The target was a DUF4145 domain-containing protein from Pseudonocardia.

Target sequence: MNSSDRFDLAEKLLDGRRLAGVWPRCAAWMIRLAVEHEIDAVWRRRRPEVLTCTRRSQLLALGVVLDAEIQHRATALWTALSRAAHHHHYELAPTAAELRSWLREARQLCADLNETKGMS

Starting minibinder: MRKEEIIEEIKDIKKFIKIVIEIAKELIKESGGNPSPAQIERFKNAVDLVKEQVEQIKELIEELKKQ

Computed backbone of the complex, before any changes:
């Protein structure tokens, strides 16, 4: 399943108001998986050995091979999605508005990551 | 944090530092002695990242000494 398919599925969850309880966590998981898949693709193309490093290291290293702005966006988004995906039931779940904003940010981030394929 | 976990984390960070240094070497080679502002910024980011990771190793070594 590619990142576009995961983004489409997350959007369907956001549009489907009948999925009570777990849908915000599921949407956050799908968005996060899509972002992670594109980060993996960056490293697979550029420096596959980075894939053996932690996700934190992979995110930090983006500022060395790409624009620092992209690195900051990727880190902030991944952190927000990770917290939303792992929140306890007694914590505030992310709102639909927050999830839609993260989805828009994730789509733009992944587009920017793909545009760097010709940049070295 | 267990002693074995601290040692493994140090090994992971050392591996990562080596990778970042190799990336920085490639940046220098690609510049051909005339780096663009973007190449200079990426090299600075690589140096700063290595420095940050070395500080993390120092902290882990101090934690290991407490074991």
């Amino acid at each position: 399943m590619n990142s576009s398919d995961r983004f489409d599925l997350a959007e369907k969850l956001l549009d489907g108001r009948r999925l009570a309880g777990v849908w915000p966590r599921c949407a956050a998981w799908m968005i996060r998986l899509a972002v992670e898949h594109e980060i993996d693709a960056v490293w697979r193309r550029r420096r596959p050995e980075v894939l053996t490093c932690t996700r934190r290291s992979q995110l930090l290293a983006l500022g060395v091979v790409l624009d620092a702005e992209i690195q900051h966006r990727a880190t902030a988004l991944w952190t927000a999605l990770s917290r939303a995906a792992h929140h306890h039931h007694y914590e505030l779940a992310p709102t639909a508005a927050e999830l839609r904003s993260w989805l828009r940010e994730a789509r733009q981030l992944c587009a920017d990551l793909n545009e760097t394929k010709g940049m070295s | 944090m267990r002693k074995e976990e601290i040692i493994e984390e140090i090994k992971d960070i050392k591996k990562f530092i080596k990778i970042v240094i190799e990336i920085a070497k490639e940046l220098i080679k690609e510049s051909g002695g005339n780096p663009s502002p973007a190449q200079i910024e990426r090299f600075k980011n690589a140096v700063d990242l290595v420095k940050e990771q070395v500080e993390q190793i120092k902290e882990l070594i101090e934690e290991l000494k407490k074991q």

Nothing here was measured at the bench: every structure and every effect on binding is a model's prediction.

## Design 1: Lys15→Phe

We begin in the binder's first helix, with Lys15→Phe. The lysine lay against the target's Thr52 and hydrogen-bonded to that residue, including its backbone. In the prediction, the change seemed to hurt, and badly.

The model could no longer place the binder with confidence. A phenyl ring has no hydrogen-bond donor, so the likely cost was the polar link to Thr52. The starting sequence remained the working design.

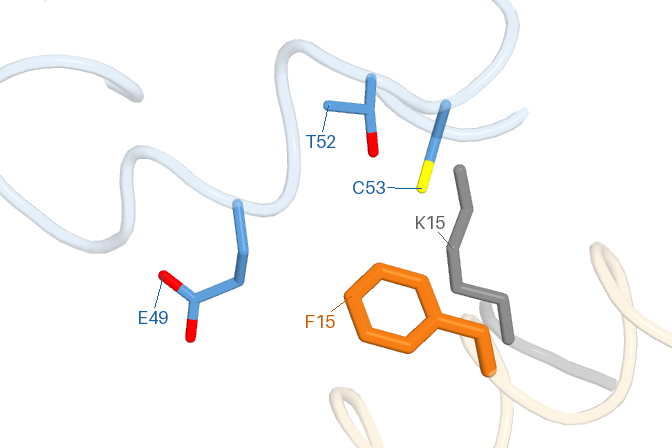
Lys15→Phe beside the target's Glu49, Thr52 and Cys53, with the old side chain in gray, the new one in orange and target residues in blue. The close-ups each come from a single predicted structure, whose polar contacts are dashed; only those that persist from model to model count as bonds in the text.

## Design 2: Glu22→Met and Glu26→Gln

Two mutations came together here, Glu22→Met and Glu26→Gln. The binder's Glu22 only grazed the target's Arg47, while Glu26 formed a salt bridge with it. Now, when it came to this pair, predicted binding got much worse.

No reliable binding mode emerged, and the pair was dropped. Both mutations removed a negative charge near the arginine. The salt bridge is the obvious suspect, but neither mutation was tried alone, so we cannot divide the blame.

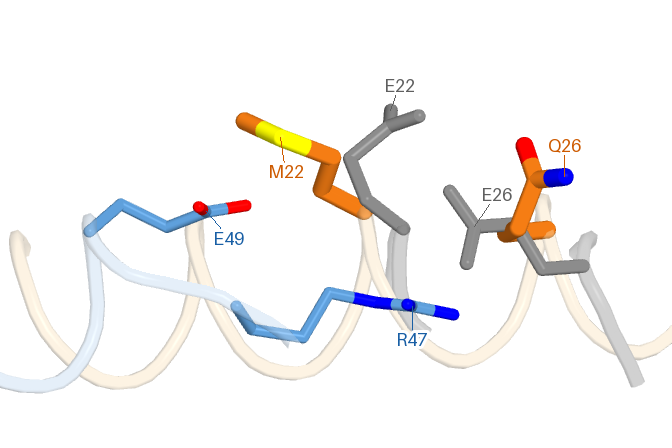
Glu22→Met and Glu26→Gln, shown with the target's Arg47 and Glu49.

## Design 3: Leu27→Phe

Next came Leu27→Phe, at a first-helix position that just brushed the target's Val64. Modelled binding with the phenylalanine worsened.

The ring did make fuller contact with Val64, so the contacts alone do not explain the loss. Notice that touching more of the target was no guarantee of a better design. Leu27 stayed.

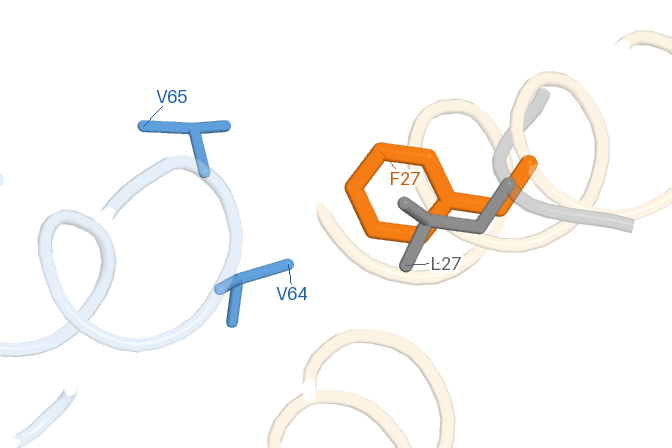
Leu27→Phe next to the target's Val64 and Val65.

## Design 4: Lys15→Leu

Lys15→Leu replaced the binder's hydrogen-bonding partner for Thr52 with a branched hydrocarbon. This seemed to diminish predicted affinity sharply.

The binder's position became uncertain, and the mutation was discarded. Leucine is smaller than phenylalanine, which suggests that the earlier trouble went beyond the bulk of a ring. Neither side chain can donate a hydrogen bond.

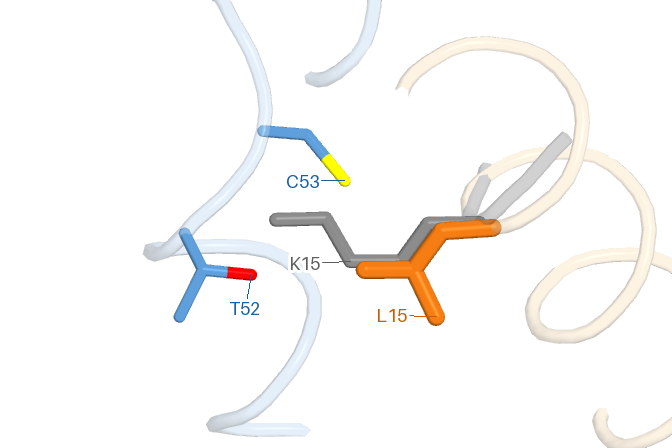
Lys15→Leu near the target's Thr52 and Cys53, with the variant laid onto the earlier design's pose.

## Design 5: Lys15→Tyr

Lys15→Tyr put a ring with a hydroxyl where the lysine had bonded to the target's Thr52. Following this mutation, the binder was predicted to bind far more weakly.

Again the model found no convincing arrangement. Tyrosine can donate a hydrogen bond, but from the end of a rigid, uncharged ring. Presumably the site depended on lysine's flexible reach, its positive charge, or both. The working design kept its lysine.

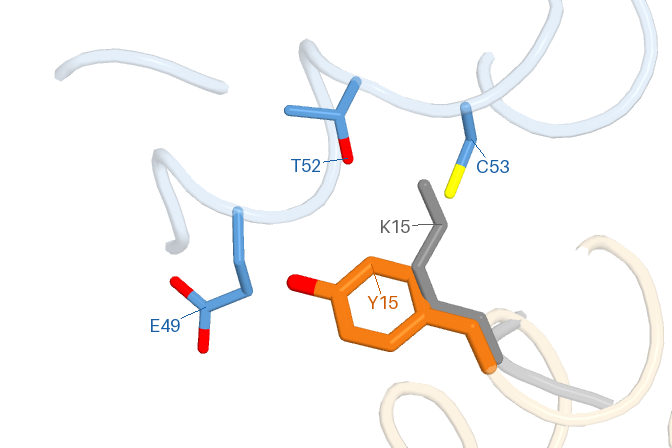
Lys15→Tyr among the target's Glu49, Thr52 and Cys53.

## Design 6: Glu30→Gly

Glu30→Gly removed a side chain late in the first helix that had only a glancing contact with Ser120, the target's last residue. The computed verdict on this mutation: essentially no effect.

The glycine made no lasting contact with the target, so the touch on Ser120 was probably worth little. With nothing gained, the working design was unchanged.

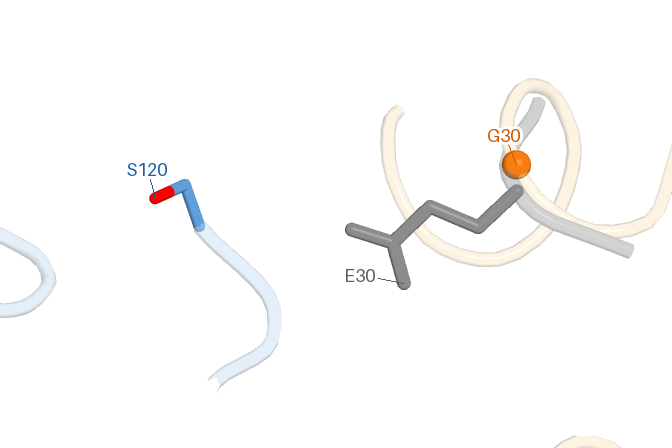
Glu30→Gly, drawn with the target's Ser120.

## Design 7: Phe16→Glu and Asn45→Leu

This design altered both binder helices, with Phe16→Glu and Asn45→Leu. Phe16 had rested against the target's Cys53, Ser57 and Ala61, and Asn45 had hydrogen-bonded to the backbone of its Gly63. Together, the changes seemed to hurt predicted binding.

The binder also moved to a different pose, with Glu16 against the target's Leu13 and Leu45 against its Trp29, Ala85 and His86. A charge on a largely nonpolar patch and the loss of a backbone hydrogen bond could each have undermined the original site. We cannot tell which mattered more, and neither was kept.

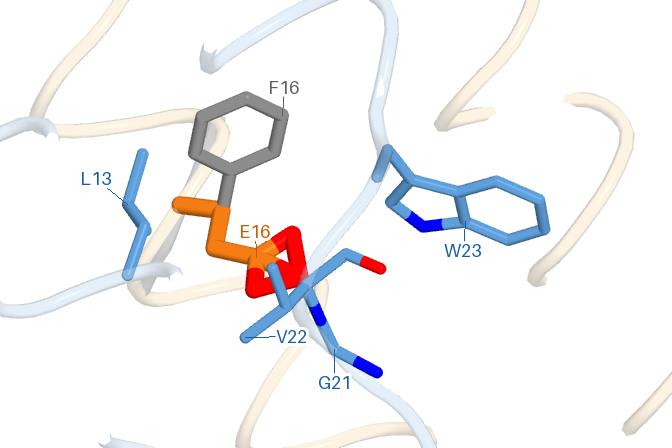
Phe16→Glu with the target's Leu13, Gly21, Val22 and Trp23, the old binder laid onto the new pose.

## Design 8: Ile23→Met

Ile23→Met changed a first-helix residue that nestled against the target's Arg47, Val64 and Val65. Now, when it came to this mutation, predicted binding got better.

Methionine kept Arg47 and Val64, gave up Val65 and reached Trp43. Its side chain is longer than isoleucine's, unbranched and flexible, which probably let it extend to the tryptophan while staying nonpolar. This became the working design.

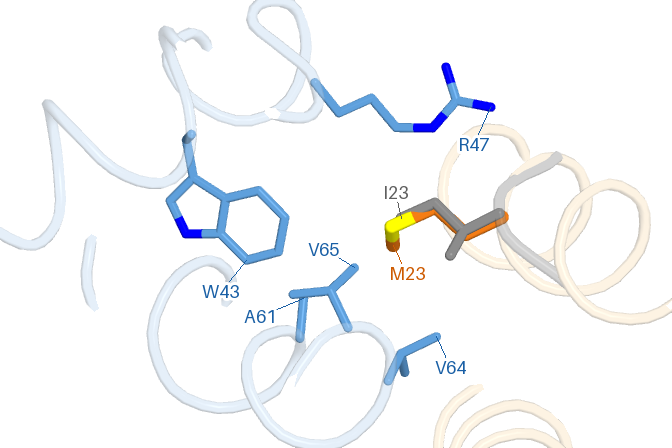
Ile23→Met amid the target's Trp43, Arg47, Ala61, Val64 and Val65.

## Design 9: Ile19→Phe

With Met23 in place, Ile19→Phe came one helical turn earlier, where the isoleucine leaned on the target's Glu49. Computed binding with this mutation worsened steeply.

The model could not settle on a complex. Position 19 lies between residues 16 and 23 on the binder's contact face, and a rigid ring may simply have been too large there. Ile19 was retained.

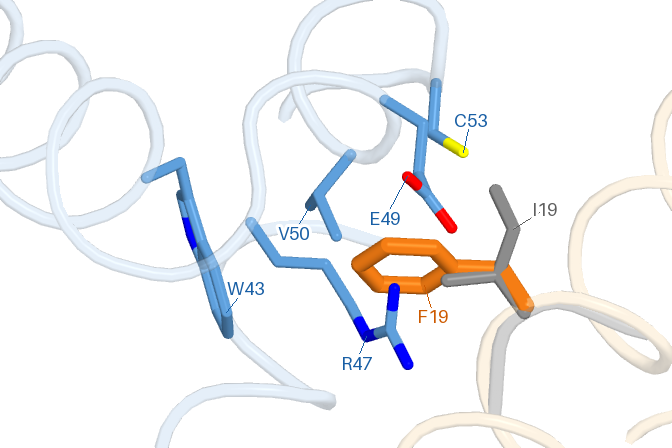
Ile19→Phe with the target's Trp43, Arg47, Glu49, Val50 and Cys53, the variant laid onto the earlier design's pose.

## Design 10: Ala38→Leu and Ala46→Leu

Over in the second helix, Ala38→Leu and Ala46→Leu enlarged two alanines. The binder's Ala38 had no consistent contact with the target, while Ala46 sat against Val64. The pair seemed to diminish modelled affinity.

Leu38 stayed clear of the target and Leu46 still met Val64, but contacts shifted elsewhere. The binder's Asp12, Lys15 and Phe16 picked up contacts with Thr54, Thr52 and Leu60, respectively. Meanwhile Lys15 lost a hydrogen bond to Thr52, and Met23 lost Trp43 and Val64. Extra bulk at 46 may have nudged the binder out of register, though that mutation was not isolated. Both alanines stayed.

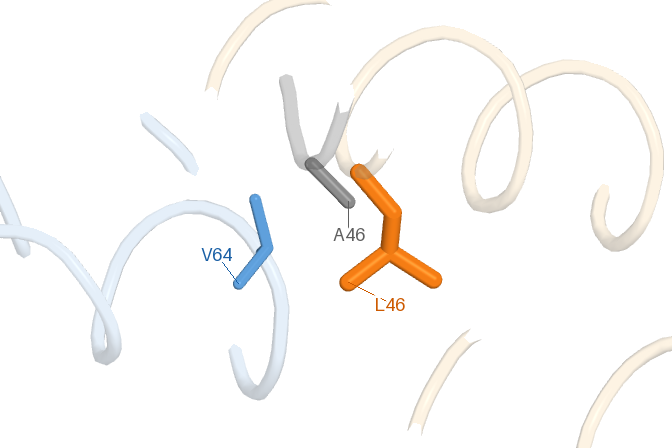
Ala46→Leu facing the target's Val64.

## Design 11: Leu49→Phe

Leu49→Phe changed the second-helix residue that lay against the target's Leu60. Following this mutation, the binder was expected to bind much more weakly.

There was no trustworthy pose to inspect. Both side chains are hydrophobic, so shape is the likelier explanation: a broad, flat ring may not fit where two leucines met. The mutation was set aside.

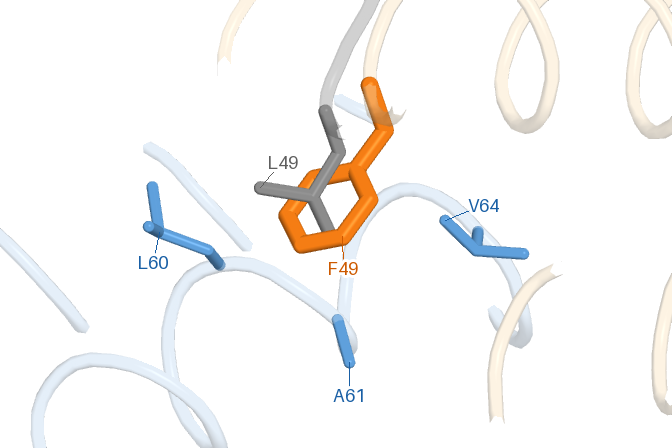
Leu49→Phe alongside the target's Leu60, Ala61 and Val64.

## Design 12: Phe16→Ile and Glu41→Asp

Here Phe16→Ile was paired with Glu41→Asp. The binder's Phe16 covered the target's Cys53, Ser57 and Ala61, whereas Glu41, in the second helix, had no regular partner on the target. The computed verdict on this pair: favorable.

Ile16 kept those neighbors and added Val50, while Asp41 remained out of contact. A turn away, the binder's Asp12 now touched Cys53 and hydrogen-bonded to Thr54, including its backbone. Perhaps the smaller side chain at 16 let this end of the helix settle closer. That is an inference, since the two mutations were never separated. Both joined Met23 in the working design.

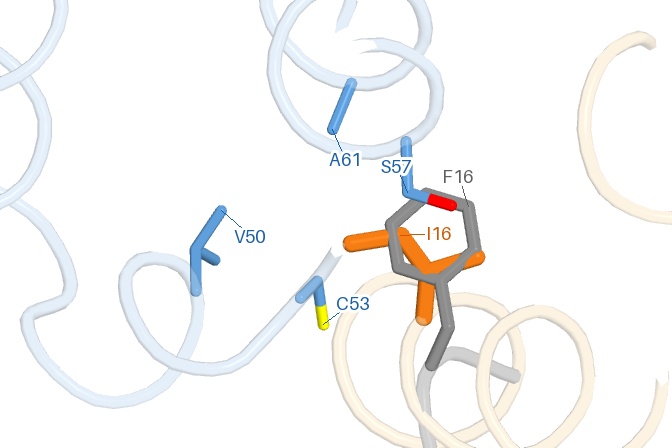
Phe16→Ile with the target's Val50, Cys53, Ser57 and Ala61.

## Design 13: Lys15→Phe beside Ile16

Lys15→Phe was tried on this new background, where the lysine hydrogen-bonded to the target's Thr52 and lay against Cys53. The change seemed to hurt predicted binding severely.

This time there was a pose to examine. Phe15 touched Glu49 and Cys53, and the binder's Met23 gained Val65, but the hydrogen bond to Thr52 was gone. The added contacts apparently could not make up for the lysine, which stayed.

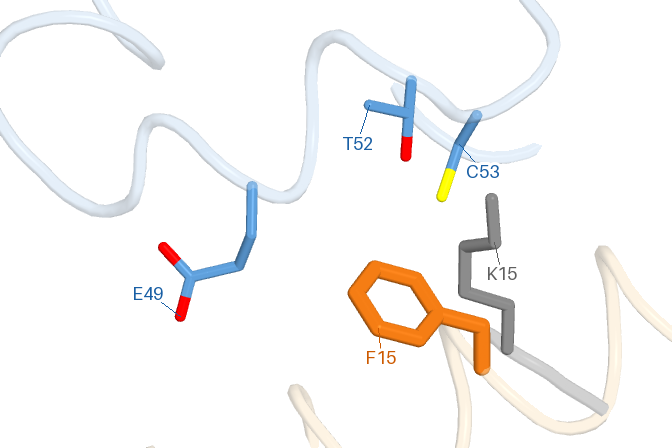
Lys15→Phe shown against the target's Glu49, Thr52 and Cys53.

## Design 14: Lys15→Glu

Lys15→Glu reversed the charge of the binder residue that met Thr52 and Cys53. Now, when it came to glutamate, modelled binding got far worse.

The binder could not be positioned with any certainty, so being polar and flexible was evidently not enough. Glutamate normally accepts hydrogen bonds rather than donating them, and it might also have been repelled by the target's nearby Glu49. It was not carried forward.

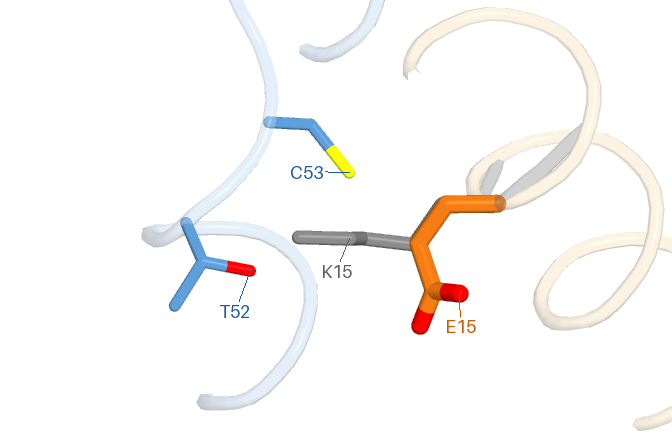
Lys15→Glu close to the target's Thr52 and Cys53.

## Design 15: Lys15→Phe and Ile16→Phe

Lys15→Phe and Ile16→Phe placed two rings side by side. Lys15 had engaged the target's Thr52 and Cys53, and Ile16 its Val50, Cys53, Ser57 and Ala61. Predicted binding with the pair worsened greatly.

Phe15 kept only Cys53, Phe16 missed Val50, and the binder's Asp12 lost both its contact with Cys53 and its hydrogen bonds to Thr54. Lys15→Phe alone had already been very costly, so we cannot say what the second ring added. Still, Asp12 had held on in that design, which fits the idea that isoleucine at 16 helped it reach the target. The working design stood.

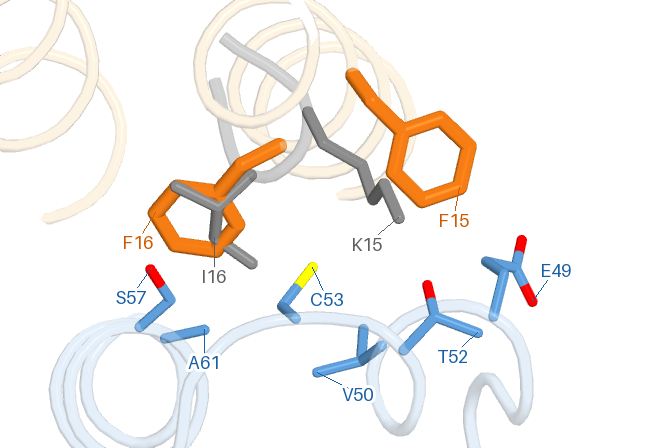
Lys15→Phe and Ile16→Phe with the target's Glu49, Val50, Thr52, Cys53, Ser57 and Ala61.

## Design 16: Ala46→Tyr

Ala46→Tyr put an aromatic side chain in the second helix, where a methyl group had met the target's Val64. This seemed to diminish computed affinity drastically.

The model produced no dependable complex. Taken with the earlier design carrying Leu46, this suggests that the helix passed too close to Val64 to leave room for a large residue. Ala46 was kept.

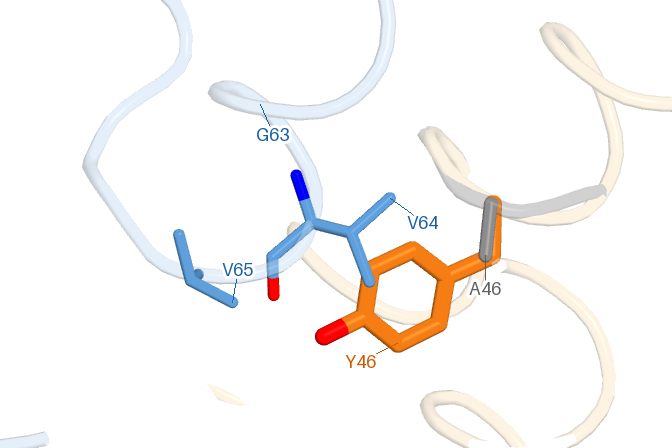
Ala46→Tyr with the target's Gly63, Val64 and Val65, the variant laid onto the earlier design's pose.

## What the target wanted

The best design overall was design 12, carrying Phe16→Ile, Ile23→Met and Glu41→Asp. Its interface was modelled with confidence, and it was predicted to bind far better than the starting binder.

Its sequence: MRKEEIIEEIKDIKKIIKIVIEMAKELIKESGGNPSPAQIDRFKNAVDLVKEQVEQIKELIEELKKQ

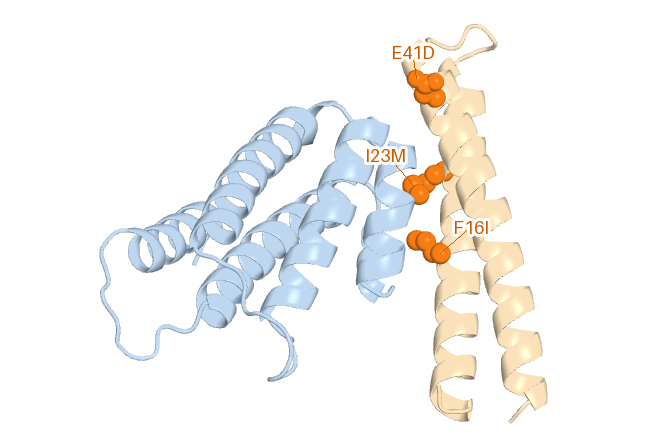
The whole final complex, with the target in pale blue, the binder in pale orange and the side chains that differ from the start as orange spheres.

So what did the predictions favor? Along the binder's first helix, they favored a nonpolar middle with polar anchors at both ends. The middle held Ile16 against the target's Val50, Cys53, Ser57 and Ala61, Ile19 against Glu49 and Val50, and a flexible Met23 reaching Trp43, Arg47 and Val64. At one end, Asp12 hydrogen-bonded to Thr54 and Ser57, and Lys15, which tolerated none of the replacements tried, bonded to Thr52. At the other, Glu26 offered a negative charge to Arg47.

On the second helix, they favored a small Ala46 against the target's Val64 and an aliphatic Leu49 against Leu60 and Ala61. The binder's Asn45 bonded to the backbone of Gly63. Its Arg42 lay over Val64 and Val65 and its Gln53 bonded to Arg56, though neither was varied.

The predictions argued against replacing Lys15, neutralizing the acidic pair near Arg47, or putting aromatic rings at binder positions 19, 27, 46 and 49. They favored compact or flexible nonpolar side chains that fitted the surface and left the polar anchors in place.